# Mutating an antibody Fv against a DUF1413 domain-containing protein

The target is a DUF1413 domain-containing protein from Bacillota.

Target sequence: MIITSETSLSDLFEIAIKATKDLSPNEEFIVKDLFRGFEWNRIPKGNRTKLGSQFFTYVNSNKCENIIALGKTAQNQQRYKSTI

Starting Fv, with its heavy chain (HC) and light chain (LC) each numbered sequentially: VH: QITLKESGPTLVKPTQTLTLTCSFSGFSLSTDDVAVGWIRQPPGKALEWLALIYGDDEKDHTTSLKTRLTISKDTSKNQVVLTMTNMDPVDTATYYCARIETSDGYPQLGFDIWGQGTTVTVSS VL: ELVLTQPPSVSAAPGQKVTISCSGSSSNIENLLLSWYQQLPGTAPKLLIYDNNQRPSGIPDRFSGSKSGTSATLGITGLQTGDEADYYCGTFDFTSDDRVFGGGTELTVL

Here is the predicted structure of the unmutated complex.
């Protein structure tokens, strides 16, 4: 799927979830890392922040058992870690 | 110091279009990771979010009023404008503009800075 | 569509602790990020809590937020007469792209 400025939040979320399956055990990341740099730059700012919120709530849900939320960076960036 | 202030008519007639301006200082929609939105509160009732605009001109509108709402910005003037069509007496409320801090790819924070509000009465 | 439900009113004596609940409709708020706002009489709302339990700079630690299961809770300890206000919870509903506020809770300090 080609990411454009018109790609829906639900599609972006599914892309992000799919990308997490390629993580190595104990790999740390931020949501931006789940996209190629040029793909991320295509995402409107509003959808980047909404995606960040949606991903955070997913990770803290009972549906996500292989990713944990770490603390935030000094720049207020939410960090995550793959547990498997 | 960060401030926001609402301005516009205090009285409109049913069916008229309301235009409200939020003038802000101490931040920039073009350079800061923020968005500006509108929330209303009918007398004695709860807060109701209306719309939000980001620095890249992306916009969100509450679903129930989407066809009546337009939000726009003038970054050179540090202003955000809300337009609401077909006003009705039930739209009588205090209207607030407020700021959300955003972060690139991270959870949105709450509305952290609010204007004082402007009261709009819709009456014949 | 998401509805946030709060008790219409709560009361307690000065110096006491009070809690205000916020629960979602059929949706589990356990997956949402809750904020809390204080609205003193005649004033605009003020952000007290974001991200379920974080305080903005300048908010004293006697204000606290928590979320457990199907509800979120605002806690206020060392209650002061200046805390008499309406309190609103709020969140972002990803399915509708709406920001939603609860119905509000009137706190009376007796």
């Amino acid at each position: 799927m080609i990411i454009t400025s018109e790609t829906s939040l639900s599609d972006l979320f599914e892309i992000a979830i799919k990308a997490t399956k390629d993580l190595s055990p104990n790999e740390e990341f931020i949501v931006k890392d789940l996209f190629r740099g040029f793909e991320w730059n295509r995402i409107p700012k509003g959808n980047r922040t909404k995606l960040g919120s949606q991903f955070f709530t997913y990770v803290n849900s009972n549906k996500c058992e292989n990713i944990i939320a770490l603390g935030k960076t000094a720049q207020n960036q939410q960090r995550y870690k793959s547990t498997i | 110091q960060i401030t926001l202030k609402e301005s516009g008519p205090t009285l409109v007639k049913p069916t008229q279009t309301l235009t409200l301006t939020c003038s802000f200082s101490g931040f920039s929609l073009s350079t800061d990771d923020v968005a500006v939105g509108w929330i209303r509160q009918p007398p004695g009732k709860a807060l109701e979010w209306l719309a939000l605009i980001y620095g890249d001109d992306e916009k969100d509108h509450t679903t129930s009023l989407k066809t009546r709402l337009t939000i726009s910005k003038d970054t050179s003037k540090n202003q955000v404008v809300l337009t609401m069509t077909n006003m009705d007496p039930v739209d009588t409320a205090t209207y607030y503009c407020a700021r959300i801090e955003t972060s690139d790819g991270y959870p949105q924070l709450g509305f952290d800075i609010w204007g004082q509000g402007t009261t709009v009465t819709v009456s014949s | 569509e998401l509805v946030l439900t709060q008790p219409p009113s709560v009361s307690a004596a000065p110096g006491q602790k009070v809690t205000i609940s916020c629960s979602g409709s059929s949706s589990n708020i356990e997956n949402l990020l809750l904020s809390w706002y204080q609205q003193l009489p005649g004033t605009a709302p003020k952000l007290l809590i974001y991200d379920n339990n974080q305080r903005p700079s300048g908010i004293p630690d006697r204000f606290s937020g928590s979320k457990s299961g199907t509800s979120a809770t605002l806690g206020i300890t060392g209650l002061q007469t200046g805390d008499e206000a309406d309190y609103y919870c709020g969140t972002f509903d990803f399915t509708s792209d709406d920001r939603v506020f609860g119905g509000g809770t009137e706190l009376t300090v007796l």

Every structure and every effect on binding described here is a computational prediction, not a measurement.

## Design 1: HC Y54R

HC Tyr54, in CDR-H2, rests against Gly46 in a target helix. With arginine in its place, the design is predicted to bind far worse than the start. The model cannot place this complex reliably, so there are no new contacts to interpret. Glycine leaves a helix backbone exposed, and a flat ring may cover it better than a flexible, charged chain. The starting Fv remains the current lead.

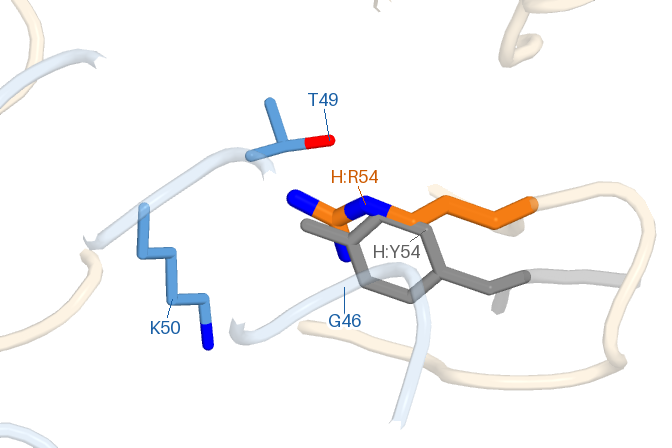
HC Y54R near target Gly46, Thr49 and Lys50, with the old side chain gray, the new one orange and target residues blue. Only one of the repeated predictions is pictured each time, with dashes for its possible hydrogen bonds; the description keeps to bonds found in a majority of the models.

## Design 2: LC N31D

LC Asn31, in CDR-L1, hydrogen-bonds through its backbone to target Thr57. Changing it to aspartate leaves predicted binding about the same, and the current lead stands. The bond persists, as is reasonable for one that needs no side chain. A new bond from the HC Tyr106 backbone to target Thr49 brings no evident benefit.

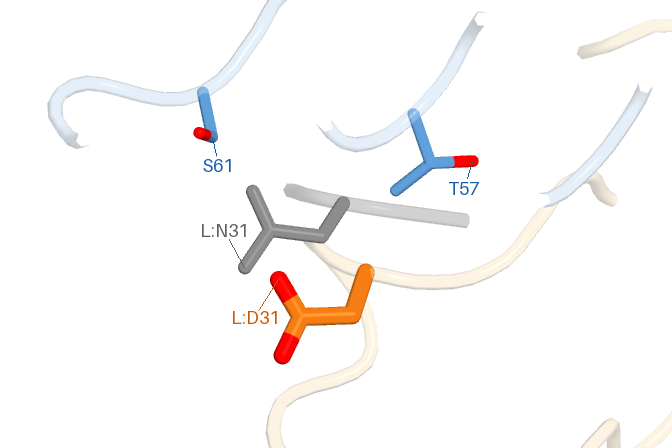
LC N31D beside target Thr57 and Ser61.

## Design 3: HC E58S/Q108R

HC Glu58, in CDR-H2, lies against target Pro44. HC Gln108, in CDR-H3, touches target Thr49 and bonds through its backbone to target Ser53. The predicted effect of mutating both is positive, and this design becomes the current lead.

HC Ser58 hydrogen-bonds to the backbone of target Gly46, and HC Leu109 now meets target Ser53. HC Arg108 sits near target Lys72, a normally unfavorable pairing of like charges. The new contacts may outweigh that repulsion, but neither mutation can be credited separately.

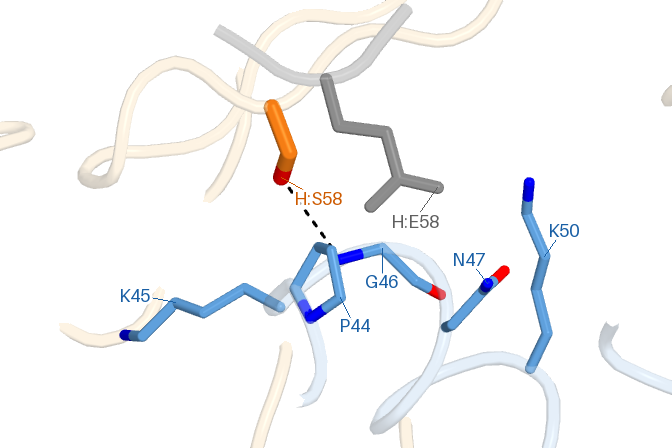
HC E58S beside target Pro44, Lys45 and Gly46.

## Design 4: LC L32F

LC Leu32, in CDR-L1, only grazes target Thr57. The phenylalanine design is predicted to bind better, so the mutation joins the current lead.

The ring reaches Leu9 and Gln54, both in target helices, and the LC Leu33 backbone gains a bond to target Ser53. The hydrogen bonds from HC Ser58 and LC Asn31 disappear, as does the contact of LC Phe94 with target Ser53. Burying a larger hydrophobic surface probably more than repays those losses.

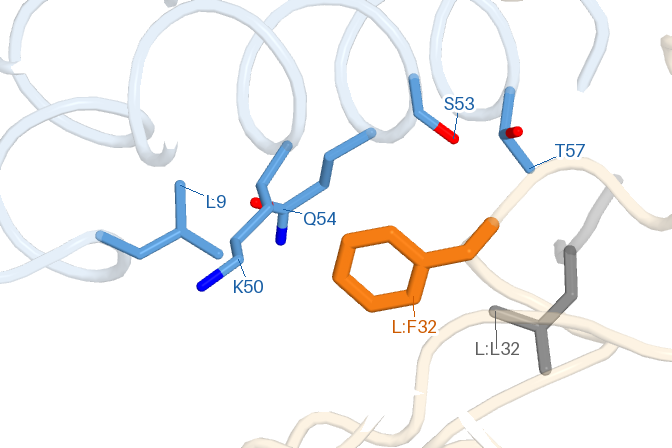
LC L32F among target Leu9, Gln54 and Thr57.

## Design 5: HC E101N/Y106F

Within CDR-H3, HC Glu101 hydrogen-bonds to target Asn76, while HC Tyr106 lies along target strand residues Gln77 and Gln78. Together, the mutations have a neutral predicted effect and are not kept. HC Asn101 has no lasting contact, HC Phe106 leans on target Lys72, and the HC Asp104 backbone bonds to target Gln77. The gains and losses may cancel, or each may matter little.

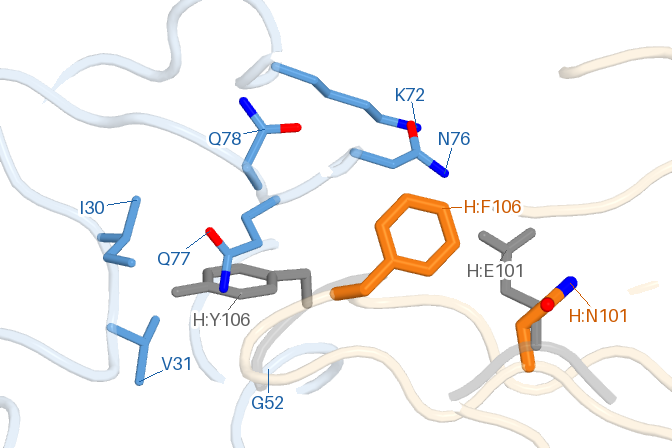
HC E101N/Y106F with target Lys72, Asn76, Gln77 and Gln78.

## Design 6: HC G105D

HC Gly105, in CDR-H3, has only faint contact with target Val31, Trp40, Arg48 and Gly52. An aspartate here is predicted to bind about as well, so glycine stays. The new residue touches target Val31 and bonds to its backbone, while HC Asp104 gains a salt bridge to target Lys32. The cost of stripping water from a carboxylate may offset these additions.

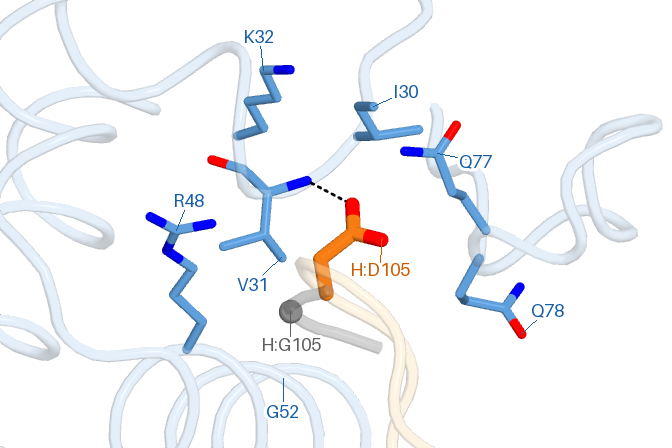
HC G105D near target Val31, Lys32 and Arg48.

## Design 7: HC Y106F

This mutation, now made alone, removes the hydroxyl of HC Tyr106, which contacts target Gln77 and Gln78. Predicted binding is essentially unchanged, and the current lead keeps its tyrosine. Phenylalanine settles against target Lys72 and Gln78, suggesting that the hydroxyl is dispensable on this strand surface.

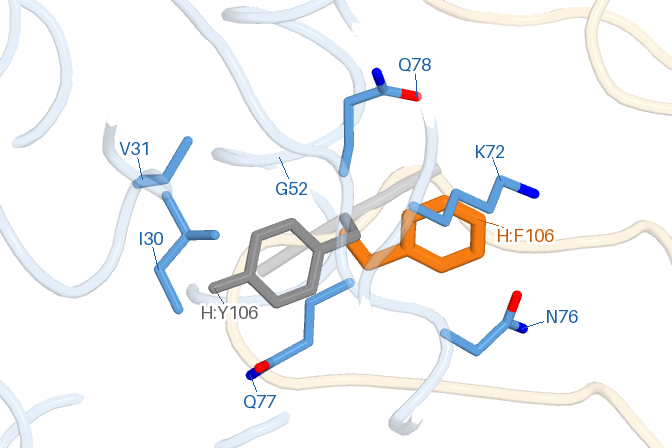
HC Y106F with target Lys72, Gln77 and Gln78.

## Design 8: HC E101H/S103N

Both CDR-H3 residues face target Asn76: HC Glu101 hydrogen-bonds to it and HC Ser103 brushes it. The double mutant is predicted to bind neither better nor worse, and is set aside. Both new side chains make only glancing contacts, while HC Tyr106 picks up target Asn76. Having lost it twice without a net penalty, the Fv seems not to depend on the HC Glu101 bond.

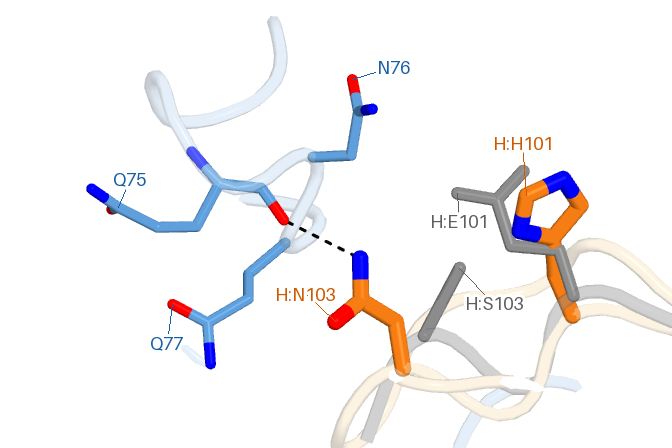
HC E101H/S103N near target Gln75, Asn76 and Gln77.

## Design 9: HC S58N

In the current lead, HC Ser58 sits at the fringe of target Pro44, Lys45 and Gly46. Asparagine makes no clear difference to predicted binding, and serine is retained. The amide side chain meets target Pro44 and bonds to the Gly46 backbone, so the site apparently accepts either small polar residue.

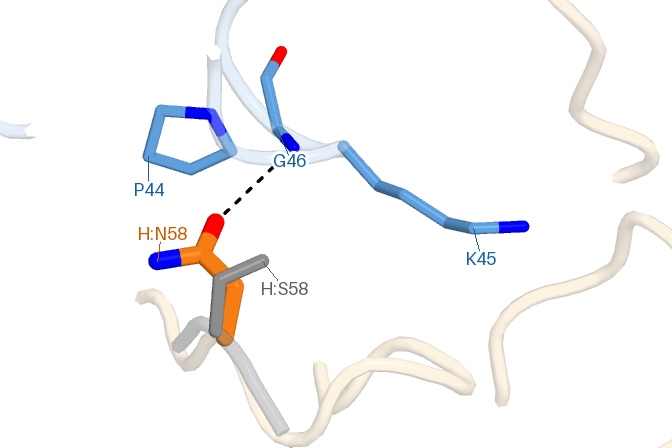
HC S58N beside target Pro44, Lys45 and Gly46.

## Design 10: HC G55D

HC Gly55, in CDR-H2, has no consistent contact with the target. Introducing aspartate has a positive predicted effect, and the mutation is carried into the current lead.

HC Asp55 forms a salt bridge with target Lys45, and HC Asp104 gains one with target Lys32. That second bridge also appears in design 6 without a benefit, which makes the direct pairing with Lys45 the likelier cause. This lysine already meets HC Asp33 and Asp56 in the starting Fv, yet seems to have room for another acidic partner.

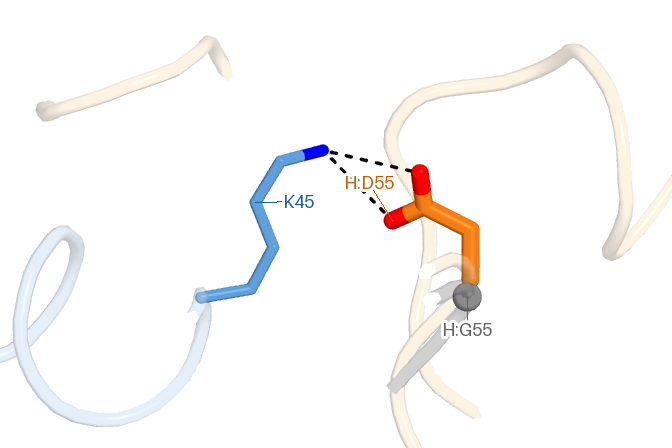
HC G55D beside target Lys45.

## Design 11: LC E30G

LC Glu30, in CDR-L1, just skims target Thr57. Removing its side chain is neutral for predicted binding, and the current lead is unchanged. Glycine keeps the same marginal contact, so the glutamate probably contributes little to the interface.

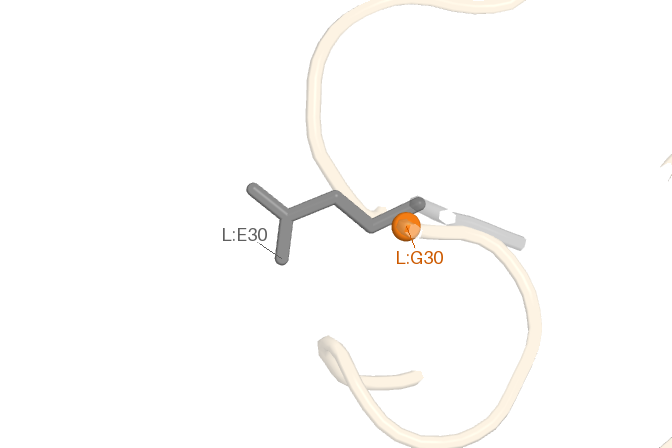
LC E30G, with no target residue close enough to draw.

## Design 12: HC Y54R

The arginine mutation returns, now in a background where HC Tyr54 covers target Lys45 and Gly46. Its predicted effect is strongly negative, and tyrosine stays.

HC Arg54 touches only target Lys45. HC Asp56 loses its bond to that residue's backbone, and the salt bridges from HC Asp60 to target Lys50 and from HC Asp104 to target Lys32 break. New contacts by HC Arg108 and LC Phe32 do not compensate. Putting a positive charge near the target's lysines, while removing the ring, plausibly unsettles the surrounding acidic network.

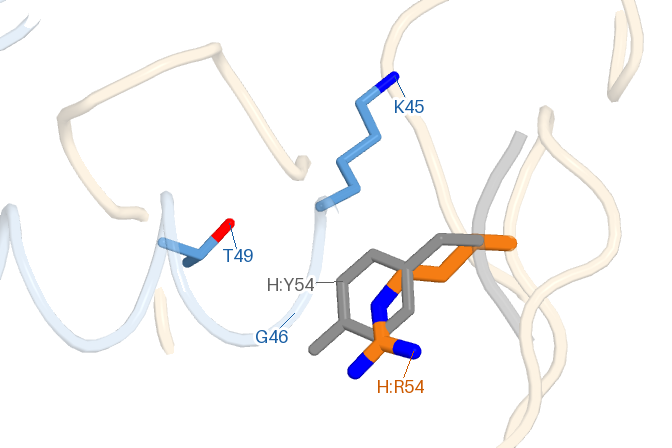
HC Y54R near target Lys45, Gly46 and Thr49.

## Design 13: LC F32N

LC Phe32 nestles against target Leu9 and Gln54. When asparagine replaces it, the design is predicted to bind much worse and is dropped. LC Asn32 hydrogen-bonds to target Ser53 and LC Phe94 takes up target Gln54, while HC Ser103 loses a bond to the target Asn76 backbone. A small polar group appears to be a poor substitute for hydrophobic cover over target Leu9.

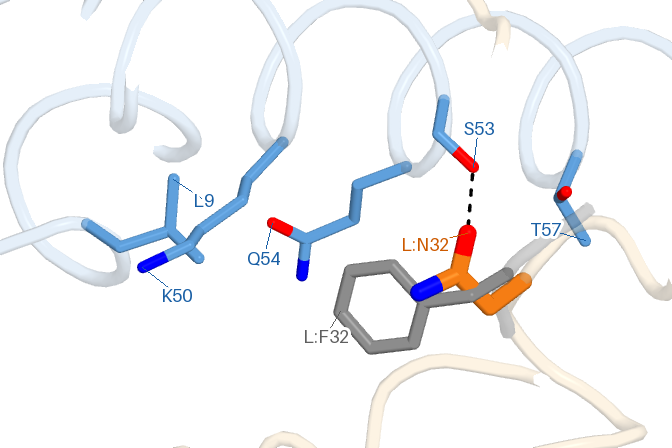
LC F32N among target Leu9, Ser53 and Gln54.

## Design 14: LC F32Y

Here LC Phe32, whose ring meets target Leu9 and Gln54, acquires a hydroxyl. The predicted effect is negative, though less so than with asparagine, and phenylalanine remains. Tyrosine touches the same residues, so the contacts do not explain the decline. One possibility is that the hydroxyl is partly buried without a bonding partner.

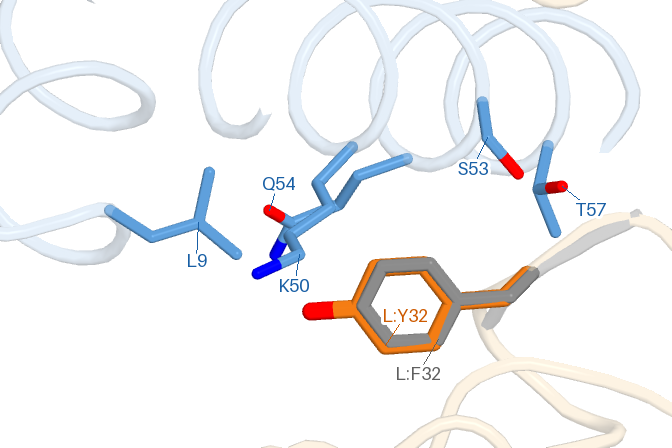
LC F32Y among target Leu9, Gln54 and Thr57.

## Design 15: HC D60E/G105D

HC Asp60, in CDR-H2, forms a salt bridge with target Lys50, and HC Gly105 lies loosely by target Val31, Trp40, Arg48 and Gly52. Predicted binding holds level with both mutated, and neither change is adopted.

HC Glu60 preserves the bridge, suggesting that either acid can reach. HC Asp105 bonds to the target Val31 backbone and touches target Val31 and Trp40, while HC Tyr106 trades target Gln78 for Asn76. Again, filling this space brings no net gain.

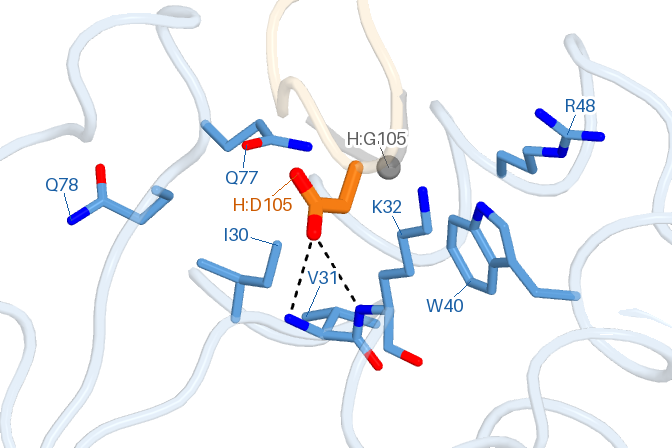
HC G105D near target Val31, Lys32, Trp40 and Arg48.

## Design 16: HC S58V

Valine replaces HC Ser58, which lightly contacts target Pro44, Lys45 and Gly46. This design is predicted to bind far worse, so the current lead stands. HC Val58 sits against target Pro44, and the contacts show no obvious cause for so large a drop. Unlike serine and asparagine, valine has no hydrogen-bonding group on its side chain and branches next to the backbone; either feature could suit this site poorly.

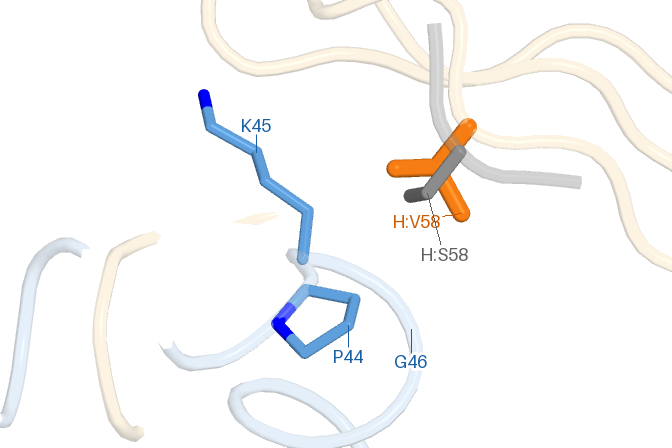
HC S58V beside target Pro44, Lys45 and Gly46.

## Design 17: LC F32W/D51G

LC Phe32 contacts target Leu9 and Gln54, while LC Asp51, in CDR-L2, forms a salt bridge with target Lys72. The pair of mutations has a large negative predicted effect and is discarded. LC Trp32 keeps target Gln54 but loses Leu9, and LC Gly51 no longer engages the target. An oversized ring, the missing bridge or both could be responsible.

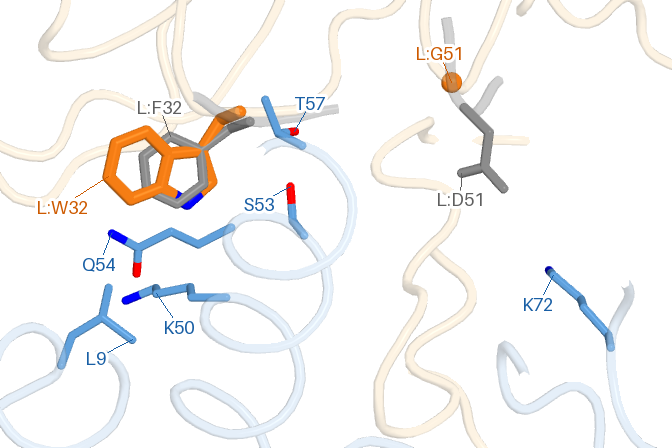
LC F32W/D51G with target Leu9, Gln54 and Lys72.

## Design 18: LC D51Q

Uncharged glutamine replaces LC Asp51, the salt-bridge partner of target Lys72. The predicted effect is neutral, and the current lead keeps aspartate. Glutamine hydrogen-bonds to the same lysine, so a polar partner may be enough there. Meanwhile, HC Tyr106 gains contact with target Asn76 and HC Ser103 loses its bond to that residue's backbone.

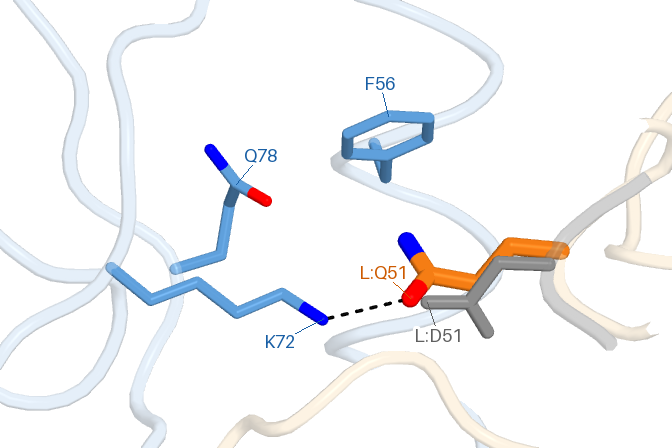
LC D51Q near target Phe56, Lys72 and Gln78.

## HC G55D/E58S/Q108R with LC L32F

The best design overall is design 10, which carries these four mutations. It is predicted to bind far better than the starting Fv, and its interface is modelled with confidence.

Final sequence: VH: QITLKESGPTLVKPTQTLTLTCSFSGFSLSTDDVAVGWIRQPPGKALEWLALIYDDDSKDHTTSLKTRLTISKDTSKNQVVLTMTNMDPVDTATYYCARIETSDGYPRLGFDIWGQGTTVTVSS VL: ELVLTQPPSVSAAPGQKVTISCSGSSSNIENFLLSWYQQLPGTAPKLLIYDNNQRPSGIPDRFSGSKSGTSATLGITGLQTGDEADYYCGTFDFTSDDRVFGGGTELTVL

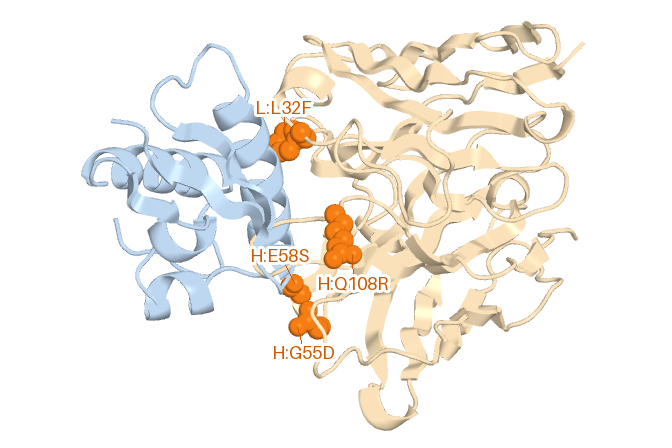
The final complex, with the target pale blue, the binder pale orange and the side chains that differ from the start as orange spheres.

## What this target wants from a binder

The predictions favor acidic side chains facing the target's basic helical surface. HC Asp33, Asp55 and Asp56 gather around target Lys45, HC Asp60 and LC Asp97 pair with target Lys50, and HC Asp104 engages target Lys32, Trp40 and Arg48. Of these, only HC Asp55 has its benefit isolated by a single mutation.

They also favor two aromatic residues: tyrosine at HC 54, over target Lys45 and Gly46, and phenylalanine at LC 32, against target Leu9 and Gln54. HC 58 suits a small polar residue, serine or asparagine. Near target Lys72 there is more freedom, with tyrosine or phenylalanine at HC 106 and aspartate or glutamine at LC 51. HC Arg108 ends up against target Asn76, though its own contribution is unknown.

For predicted binding, the choices to avoid are arginine at HC 54, valine at HC 58, asparagine or tyrosine at LC 32, and the LC F32W/D51G combination. Extra contacts alone, such as those of aspartate at HC 105, are not enough for the predictions to favor a design.